A lone phenylalanine stands among the alanines, glutamines and aliphatic side chains of a mostly helical site on the target, an OmpH family outer membrane protein. The binder is a 63-residue minibinder with two helices joined by a loop. All structures and binding outcomes here are computed predictions, not measurements.

Target, possibly one domain of the protein: MSTNLDYLNPNLLPLEDKVNAYLAAEKDLQRAQVEAVNLSSEQIQEAAAAQQFEQRSATGSFPQHAEEVQQKLQNLHEDITRLRQEIIQLLPVRDEWVKVNLGYGPSRVGAFQVAGSAGDYELRVIQ

Starting binder: NELKEYLKNFLNEIKKPLEFMEWLMKFSEGYSGYEYFSEKVKKQYEKYKKIYEIYKKIYEALQ

Modelled complex:
């Protein structure tokens, strides 16, 4: 019983590396989105608590922090977009699942035609 | 009038956070698999937007 050796097709190694990088970038995006929500919520809660009359400089610091998180989100979006295109280009087939080893059991990746848009493909990953 | 000044300051202080939440909702809509997160942000935005509109009406009534 050595199905794991059949699992490691050498032609799939670049695909697996890109899928792992894509999934890591999506996790980073999720964390940054939580950071963005927390930043906004904390500012509103501070304003509601009337702590503003105690010389809080909230307006000056919030716009700078929001801009920093916005830039992080945009950079991650660009990285994820590039990785999606690279994965779609590496995939050997269209409209089919390709089995990959991501260390989590039977994971699959595929490029599937967008409904009503011939020639356009979207990436799907199942872990 | 302390209430009037509190409301003015509150409305001024949350305008930018609300605008940022609007941007964040737009940004998040492009990612399938983040529908739950985008809905969570929408729920929080609607909550604070309602509070903003209520306080704005009260503030205008104090003019």
């Amino acid at each position: 019983m050595s199905t794991n050796l059949d699992y490691l097709n050498p032609n799939l190694l670049p695909l697996e590396d890109k899928v792992n990088a894509y999934l890591a970038a999506e996790k980073d995006l999720q964390r940054a989105q939580v950071e963005a929500v927390n930043l906004s919520s904390e500012q509103i809660q501070e304003a509601a608590a009337a702590q503003q009359f105690e010389q809080r400089s909230a307006t000056g610091s919030f716009p700078q922090h929001a801009e920093e998180v916005q830039q992080k989100l945009q950079n991650l979006h660009e990285d994820i977009t590039r990785l999606r295109q690279e994965i779609i280009q590496l995939l050997p087939v269209r409209d089919e699942w390709v089995k990959v080893n991501l260390g989590y059991g039977p994971s699959r990746v595929g490029a599937f035609q967008v409904a009503g848009s011939a020639g356009d493909y979207e990436l799907r990953v199942i872990q | 009038n302390e209430l009037k000044e509190y409301l003015k300051n509150f409305l001024n202080e949350i305008k930018k956070p609300l605008e940022f939440m609007e941007w964040l909702m737009k940004f998040s809509e492009g990612y399938s698999g983040y529908e739950y997160f985008s809905e969570k942000v929408k729920k929080q935005y609607e909550k604070y937007k309602k509070i903003y509109e209520i306080y704005k009406k009260i503030y205008e009534a104090l003019q």

Each round changes the parent, the best binder so far. Residues belong to the binder unless identified as the target's.

Round 1. For the Y6W+F10W+E13S+P17R variant, we'd expect binding on par with the parent's. In helix 1, S13 loses the glutamate's hydrogen bond to target Q43, but R17 supplies its own. W6 drops a hydrogen bond to the backbone of target A48, while W10 makes one at target A47. These trades may cancel, and the parent stays.

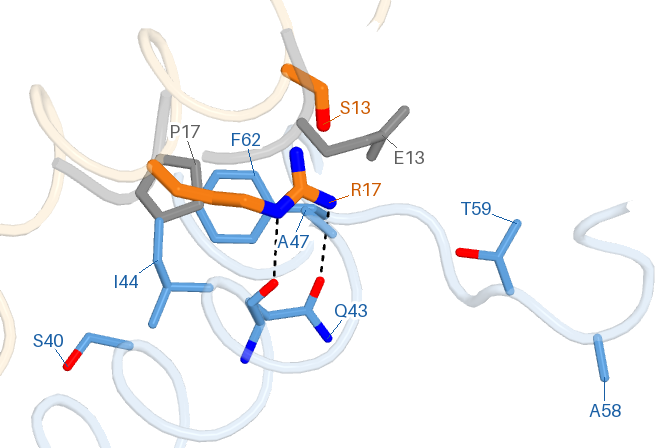
P17R and E13S near target Q43, I44 and F62, with old side chains gray, new ones orange and target residues blue. Here and below, any dashes link polar atoms that lie close in one sampled model; the text goes by what most predictions agree on, which may be fewer bonds.

Round 2. As a result of F20M+L24M+F27K+F37M, predicted affinity falls sharply. Three rings leave the interface: position 20 loses target F62, position 27 loses target L29 and L73, and position 37 loses target Q33 and V37. Poorer hydrophobic packing is a plausible cause, though this round cannot apportion it.

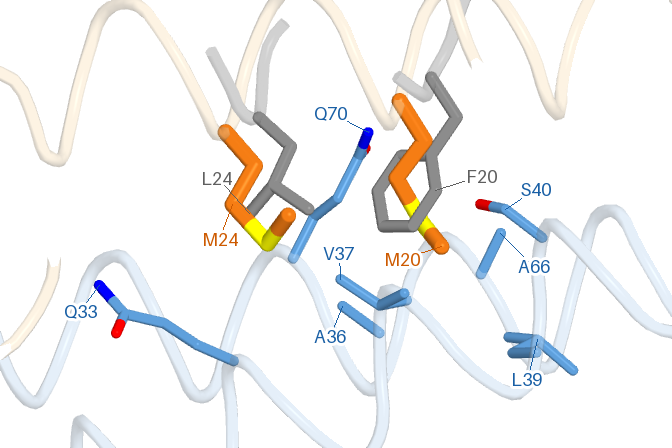
F20M and L24M near target Q33, A36, A66 and Q70.

Round 3. F27K alone likely disfavors complex formation, and strongly. This helix 1 lysine hydrogen-bonds to target Q74 and still meets target H77, but gives up the ring's contacts with target L29 and L73. A polar bond seems a poor substitute for covering leucines, and could explain much of round 2's drop.

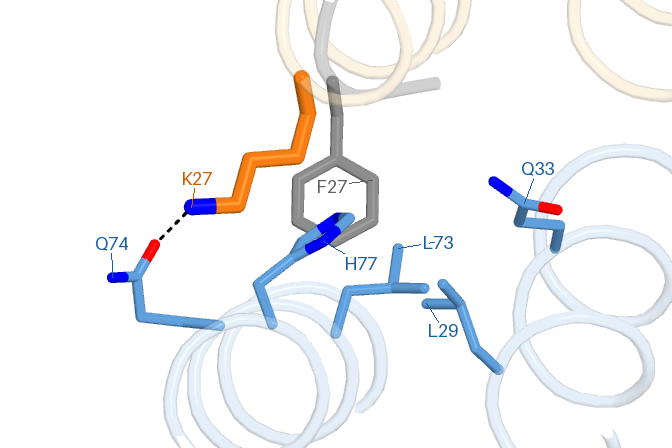
F27K near target L29, L73, Q74 and H77.

Round 4. In the F10A+L24I+Y31N+V41A variant, modelled binding is weaker than in the parent. A10 only grazes target A47, where the ring lay against target A47 and A48. I24 loses target V37, and N31 in the loop loses target L29 and the hydrogen bond to target H77. The cost may be spread across these thinner contacts.

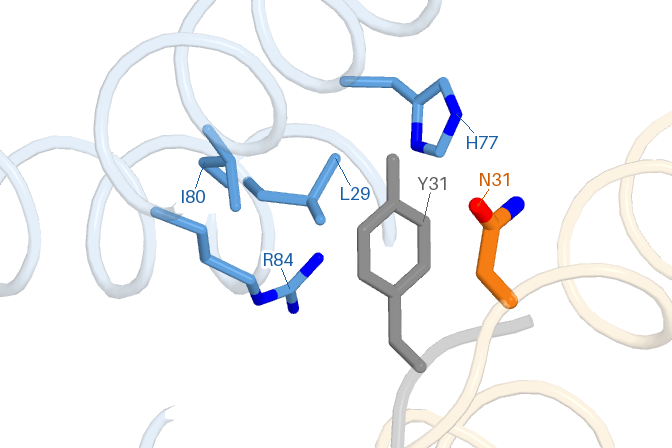
Y31N near target L29 and H77.

Round 5. For E39K, we'd expect stronger binding than the parent's. Neither side chain at this helix 2 position makes lasting contact with the target. Elsewhere, F20 gains target Q70 and Y34 hydrogen-bonds to target H77, while other contacts lapse, including F27's with target L29. The charge reversal may act indirectly, but the contacts give no clear explanation. E39K is carried forward.

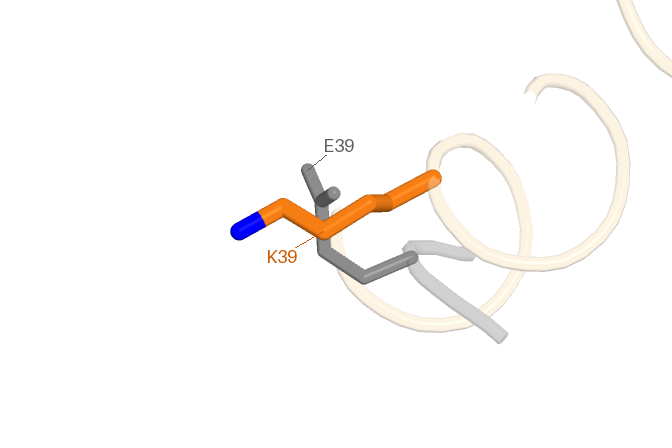
E39K, with no target residue close enough to draw.

Round 6. With F10Y+P17I+F20L+F27L, predicted affinity drops steeply. The variant cannot be placed reliably, so its contacts are unknown. In the parent, F20 nestles among target A36, L39, F62, A66, V69 and Q70, and F27 covers target L73. Leucines may fill these spaces poorly, though the other changes could contribute.

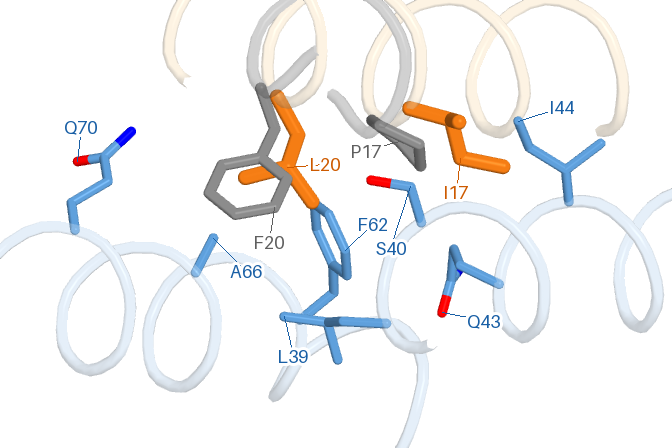
F20L and P17I laid onto the parent's pose, near target Q43, I44, F62 and A66.

Round 7. F20N+F27Y likely disfavors complex formation by a wide margin. Again no trustworthy arrangement emerges. Asparagine would put a short polar amide into F20's largely nonpolar pocket, and tyrosine would add a hydroxyl beside target L73. Either could be costly.

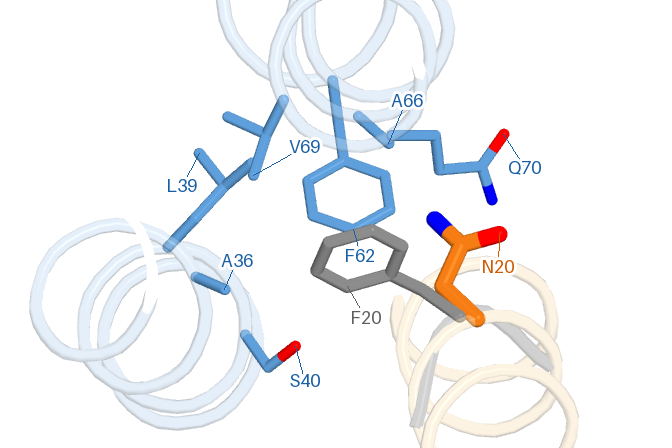
F20N laid onto the parent's pose, among target A36, L39, F62, A66 and V69.

Round 8. In the E13R+K16H+L24K+Q44K variant, predicted binding is far weaker than in the parent. Its placement is uncertain, leaving only the old contacts as clues. L24 rests on target A36, where a lysine might bury a charge. The hydrogen bonds from E13 to target Q43 and T59, and from Q44 to the backbone of target V37, are also at risk.

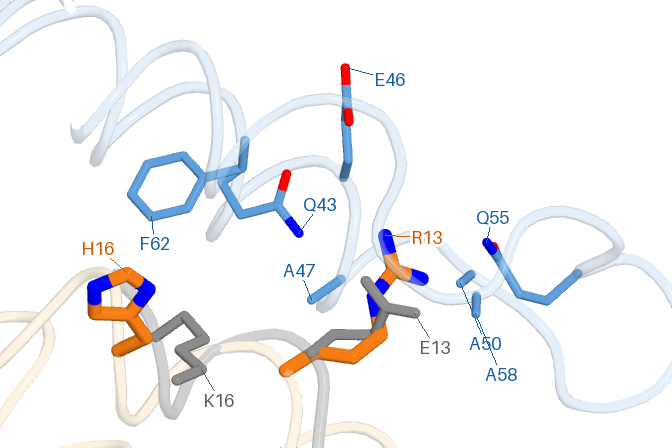
E13R and K16H near target Q43, E46, A47 and F62.

Round 9. For L24M+Y34E, we'd expect weaker binding than the parent's. M24 keeps target A36, but E34 in the loop only skims target L29 and loses the hydrogen bond to target H77. The missing ring looks the likelier cause, since a carboxylate makes poor cover for a leucine.

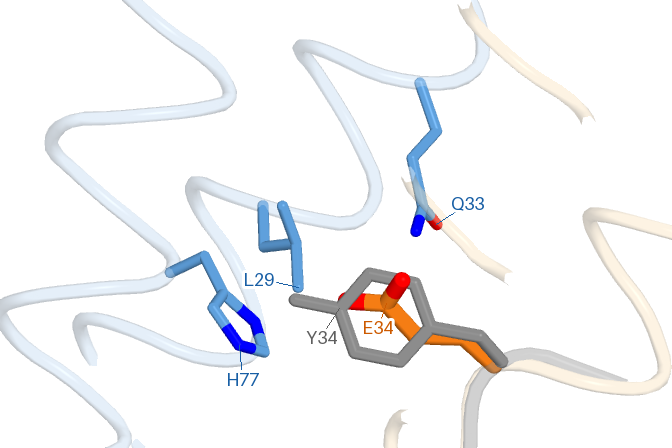
Y34E near target L29, Q33 and H77.

Round 10. After Y6F+E13Y+Y31E+Y48V, computed affinity holds. Y13 trades hydrogen bonds for broader packing that extends to target E46 and A58. E31 nearly lets go of target H77, while V48 still reaches target I44. Gains and losses appear to balance, and the parent stays.

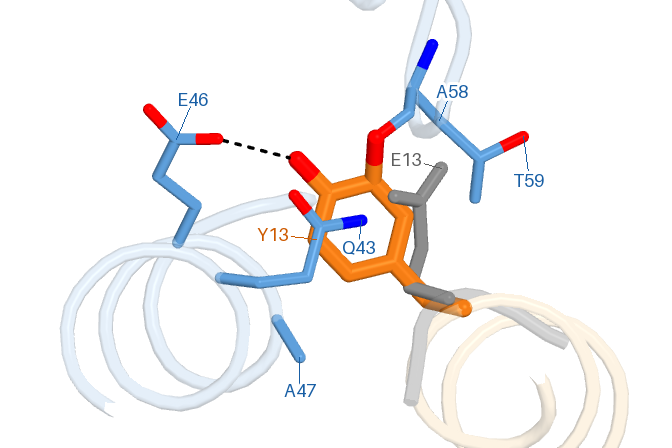
E13Y near target Q43, E46, A47, A58 and T59.

Round 11. M21V+F27L+Y31P+Y34F likely works heavily against complex formation. No dependable pose results. In the parent, F27, Y31 and Y34 all gather at target H77. Removing two of those rings and the hydroxyl of the third may undo the cluster, and proline could also reshape the loop.

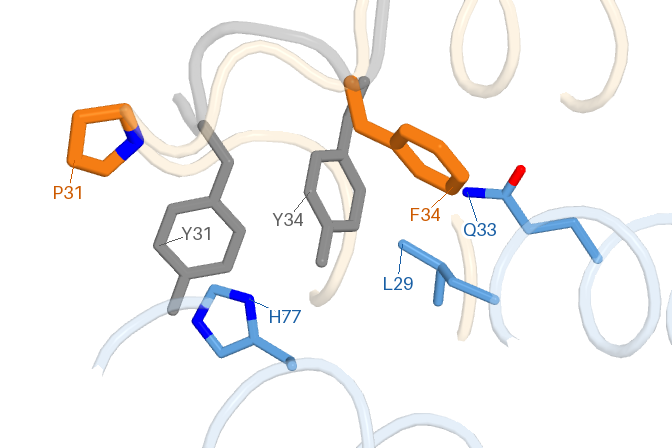
Y34F and Y31P laid onto the parent's pose, near target L29, Q33 and H77.

Round 12. In the Y6F+K16Q+P17A+E19D variant, the modelled grip on the target is stronger than the parent's. Q16 stays against target F62 and adds a hydrogen bond to target Q43, which the backbone of E13 now bonds to as well. A17 keeps target Q43 and I44, while F6 and D19 make no lasting contact. Replacing a mid-helix proline may steady helix 1, though no variant tests that alone. All four changes are carried forward.

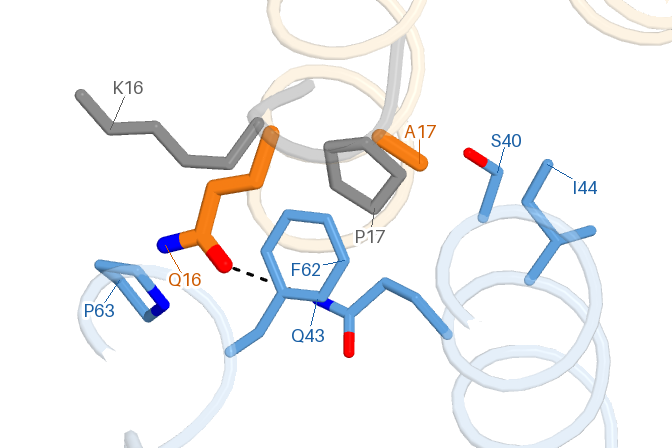
P17A and K16Q near target Q43, I44 and F62.

Round 13. As a result of I14A+Y36E, predicted affinity increases. A14 largely withdraws from target I44, and position 36 in helix 2 remains off the interface. Meanwhile F6 reaches target A48, A17 meets target S40 and Y48 hydrogen-bonds to target S41, although Q16's new hydrogen bond disappears. Less bulk at position 14 may let the helices settle differently, but credit cannot be divided. Both changes are carried forward.

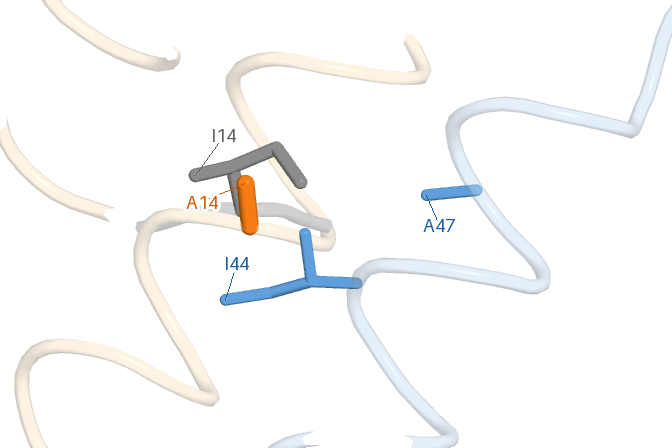
I14A near target I44 and A47.

Round 14. F27Y+F37G likely disfavors complex formation severely. Y27 keeps the phenylalanine's partners and adds a hydrogen bond to the backbone of target L73. G37 abandons target Q33 and V37, and glycine may loosen helix 2. That points toward F37G, but F27Y also features in round 7's large loss and cannot be cleared.

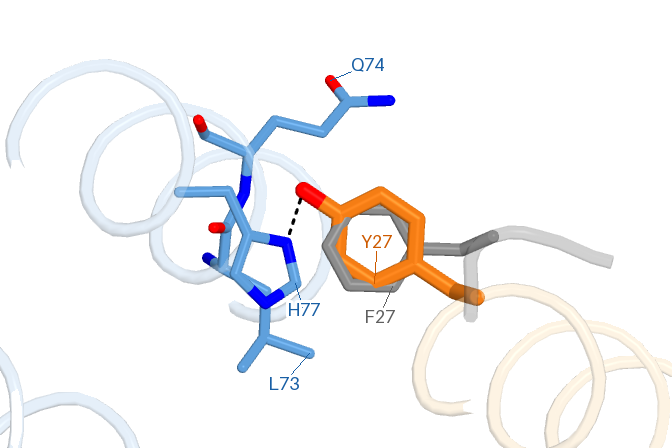
F27Y near target L73, Q74 and H77.

Round 15. In the Y31W variant, predicted binding is about as strong as in the parent. Either ring leans on target H77, and the larger one finds no new partner, which may be why it adds nothing. Tyrosine stays.

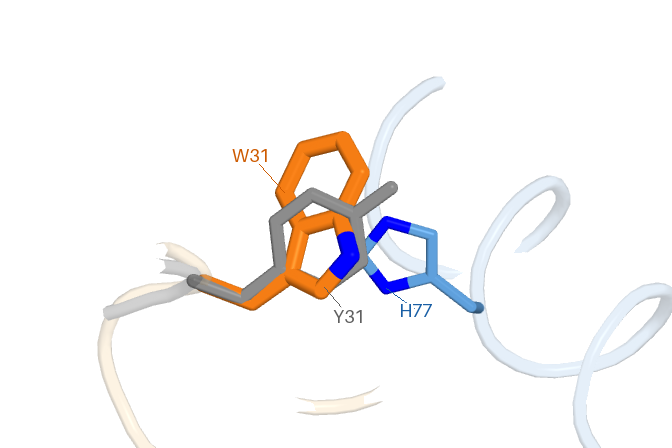
Y31W beside target H77.

Round 16. For V41A+Q44R, we'd expect weaker binding than the parent's. Q44 in helix 2 hydrogen-bonds to target S40 and the backbone of target V37. Arginine bonds to target S41 instead, so the shorter amide may fit better. Position 41 only brushes target V37 either way, but V41A also appears in round 4's loss and may contribute.

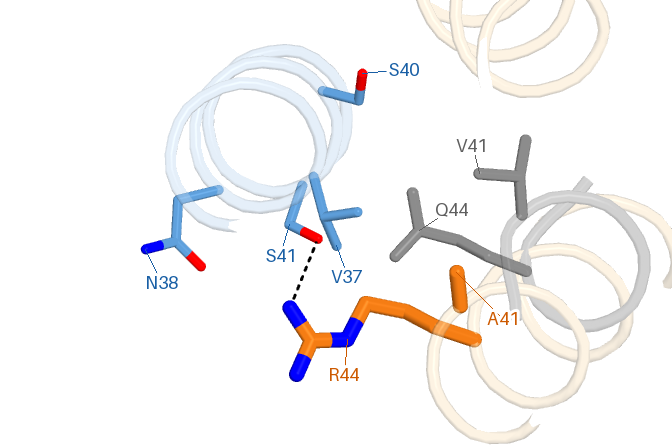
Q44R and V41A near target V37, S40 and S41.

Round 17. With N9Y, computed affinity holds. The tyrosine brings an unused helix 1 position against target A47 and A50, and E13 gains a hydrogen bond to target Q43. Y48 loses its bond to target S41, perhaps offsetting these gains. The change is not kept.

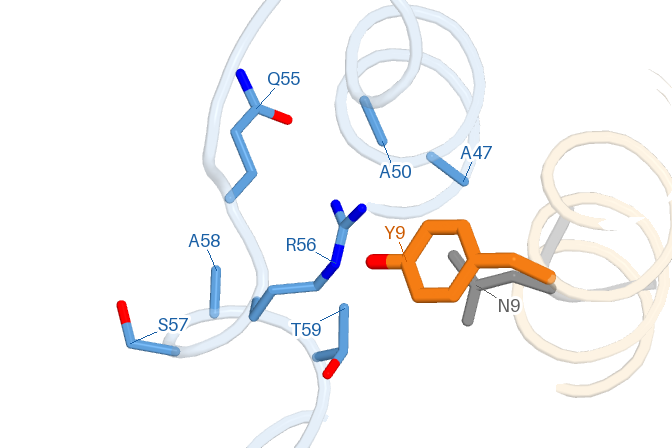
N9Y near target A47 and A50.

Round 18. E13M+F20M+Y31Q+Y34W likely leaves complex formation about unchanged. M20 keeps target F62, A66, V69 and Q70 but loses target A36, L39 and S40. M13 spreads onto target E46, Q31 hydrogen-bonds to target H77, and W34 still covers target L29 and H77. Methionine thus seems serviceable at position 20, at least in this company. The parent stays.

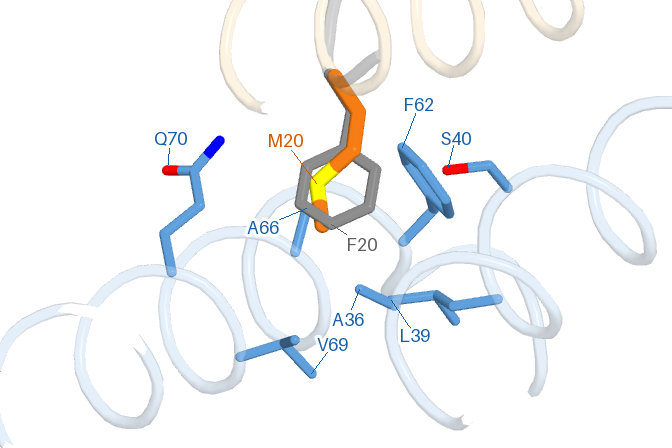
F20M among target A36, F62, A66, V69 and Q70.

The best design overall comes from round 13. It carries Y6F+I14A+K16Q+P17A+E19D+Y36E+E39K and is predicted to bind far better than the start, with a confidently modelled interface.

Final binder: NELKEFLKNFLNEAKQALDFMEWLMKFSEGYSGYEEFSKKVKKQYEKYKKIYEIYKKIYEALQ

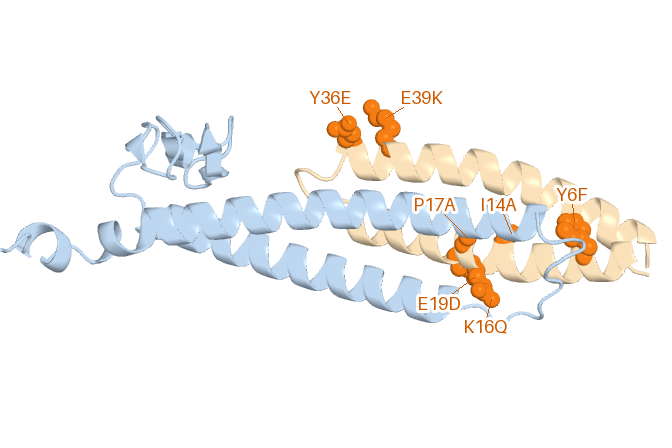
The final complex, with the target pale blue, the binder pale orange and side chains that differ from the start as orange spheres.

Against this target, the predictions favor a hydrophobic helical face with polar support. Helix 1 supplies F20 for the pocket beside target F62, F27 for target L73, Q74 and H77, L24 for target A36, and F10 for target I44, A47 and A48. The evidence is most direct for F27, while position 20 appears to need a large nonpolar side chain, not necessarily a ring. In the loop, an aromatic at 34 suits target L29 and H77, whereas 31 accepts several chemistries. Helix 2 offers F37 to target Q33 and V37, and a hydrogen-bonding glutamine at 44 to target V37 and S40.

The predicted gains keep these anchors and alter their surroundings, with alanines at 14 and 17 and changes off the interface among them. The predictions argue against lysine at 27 and, less certainly because the changes come in groups, against polar side chains at 20 or 24, glutamate at 34, glycine at 37 and long positive side chains at 44.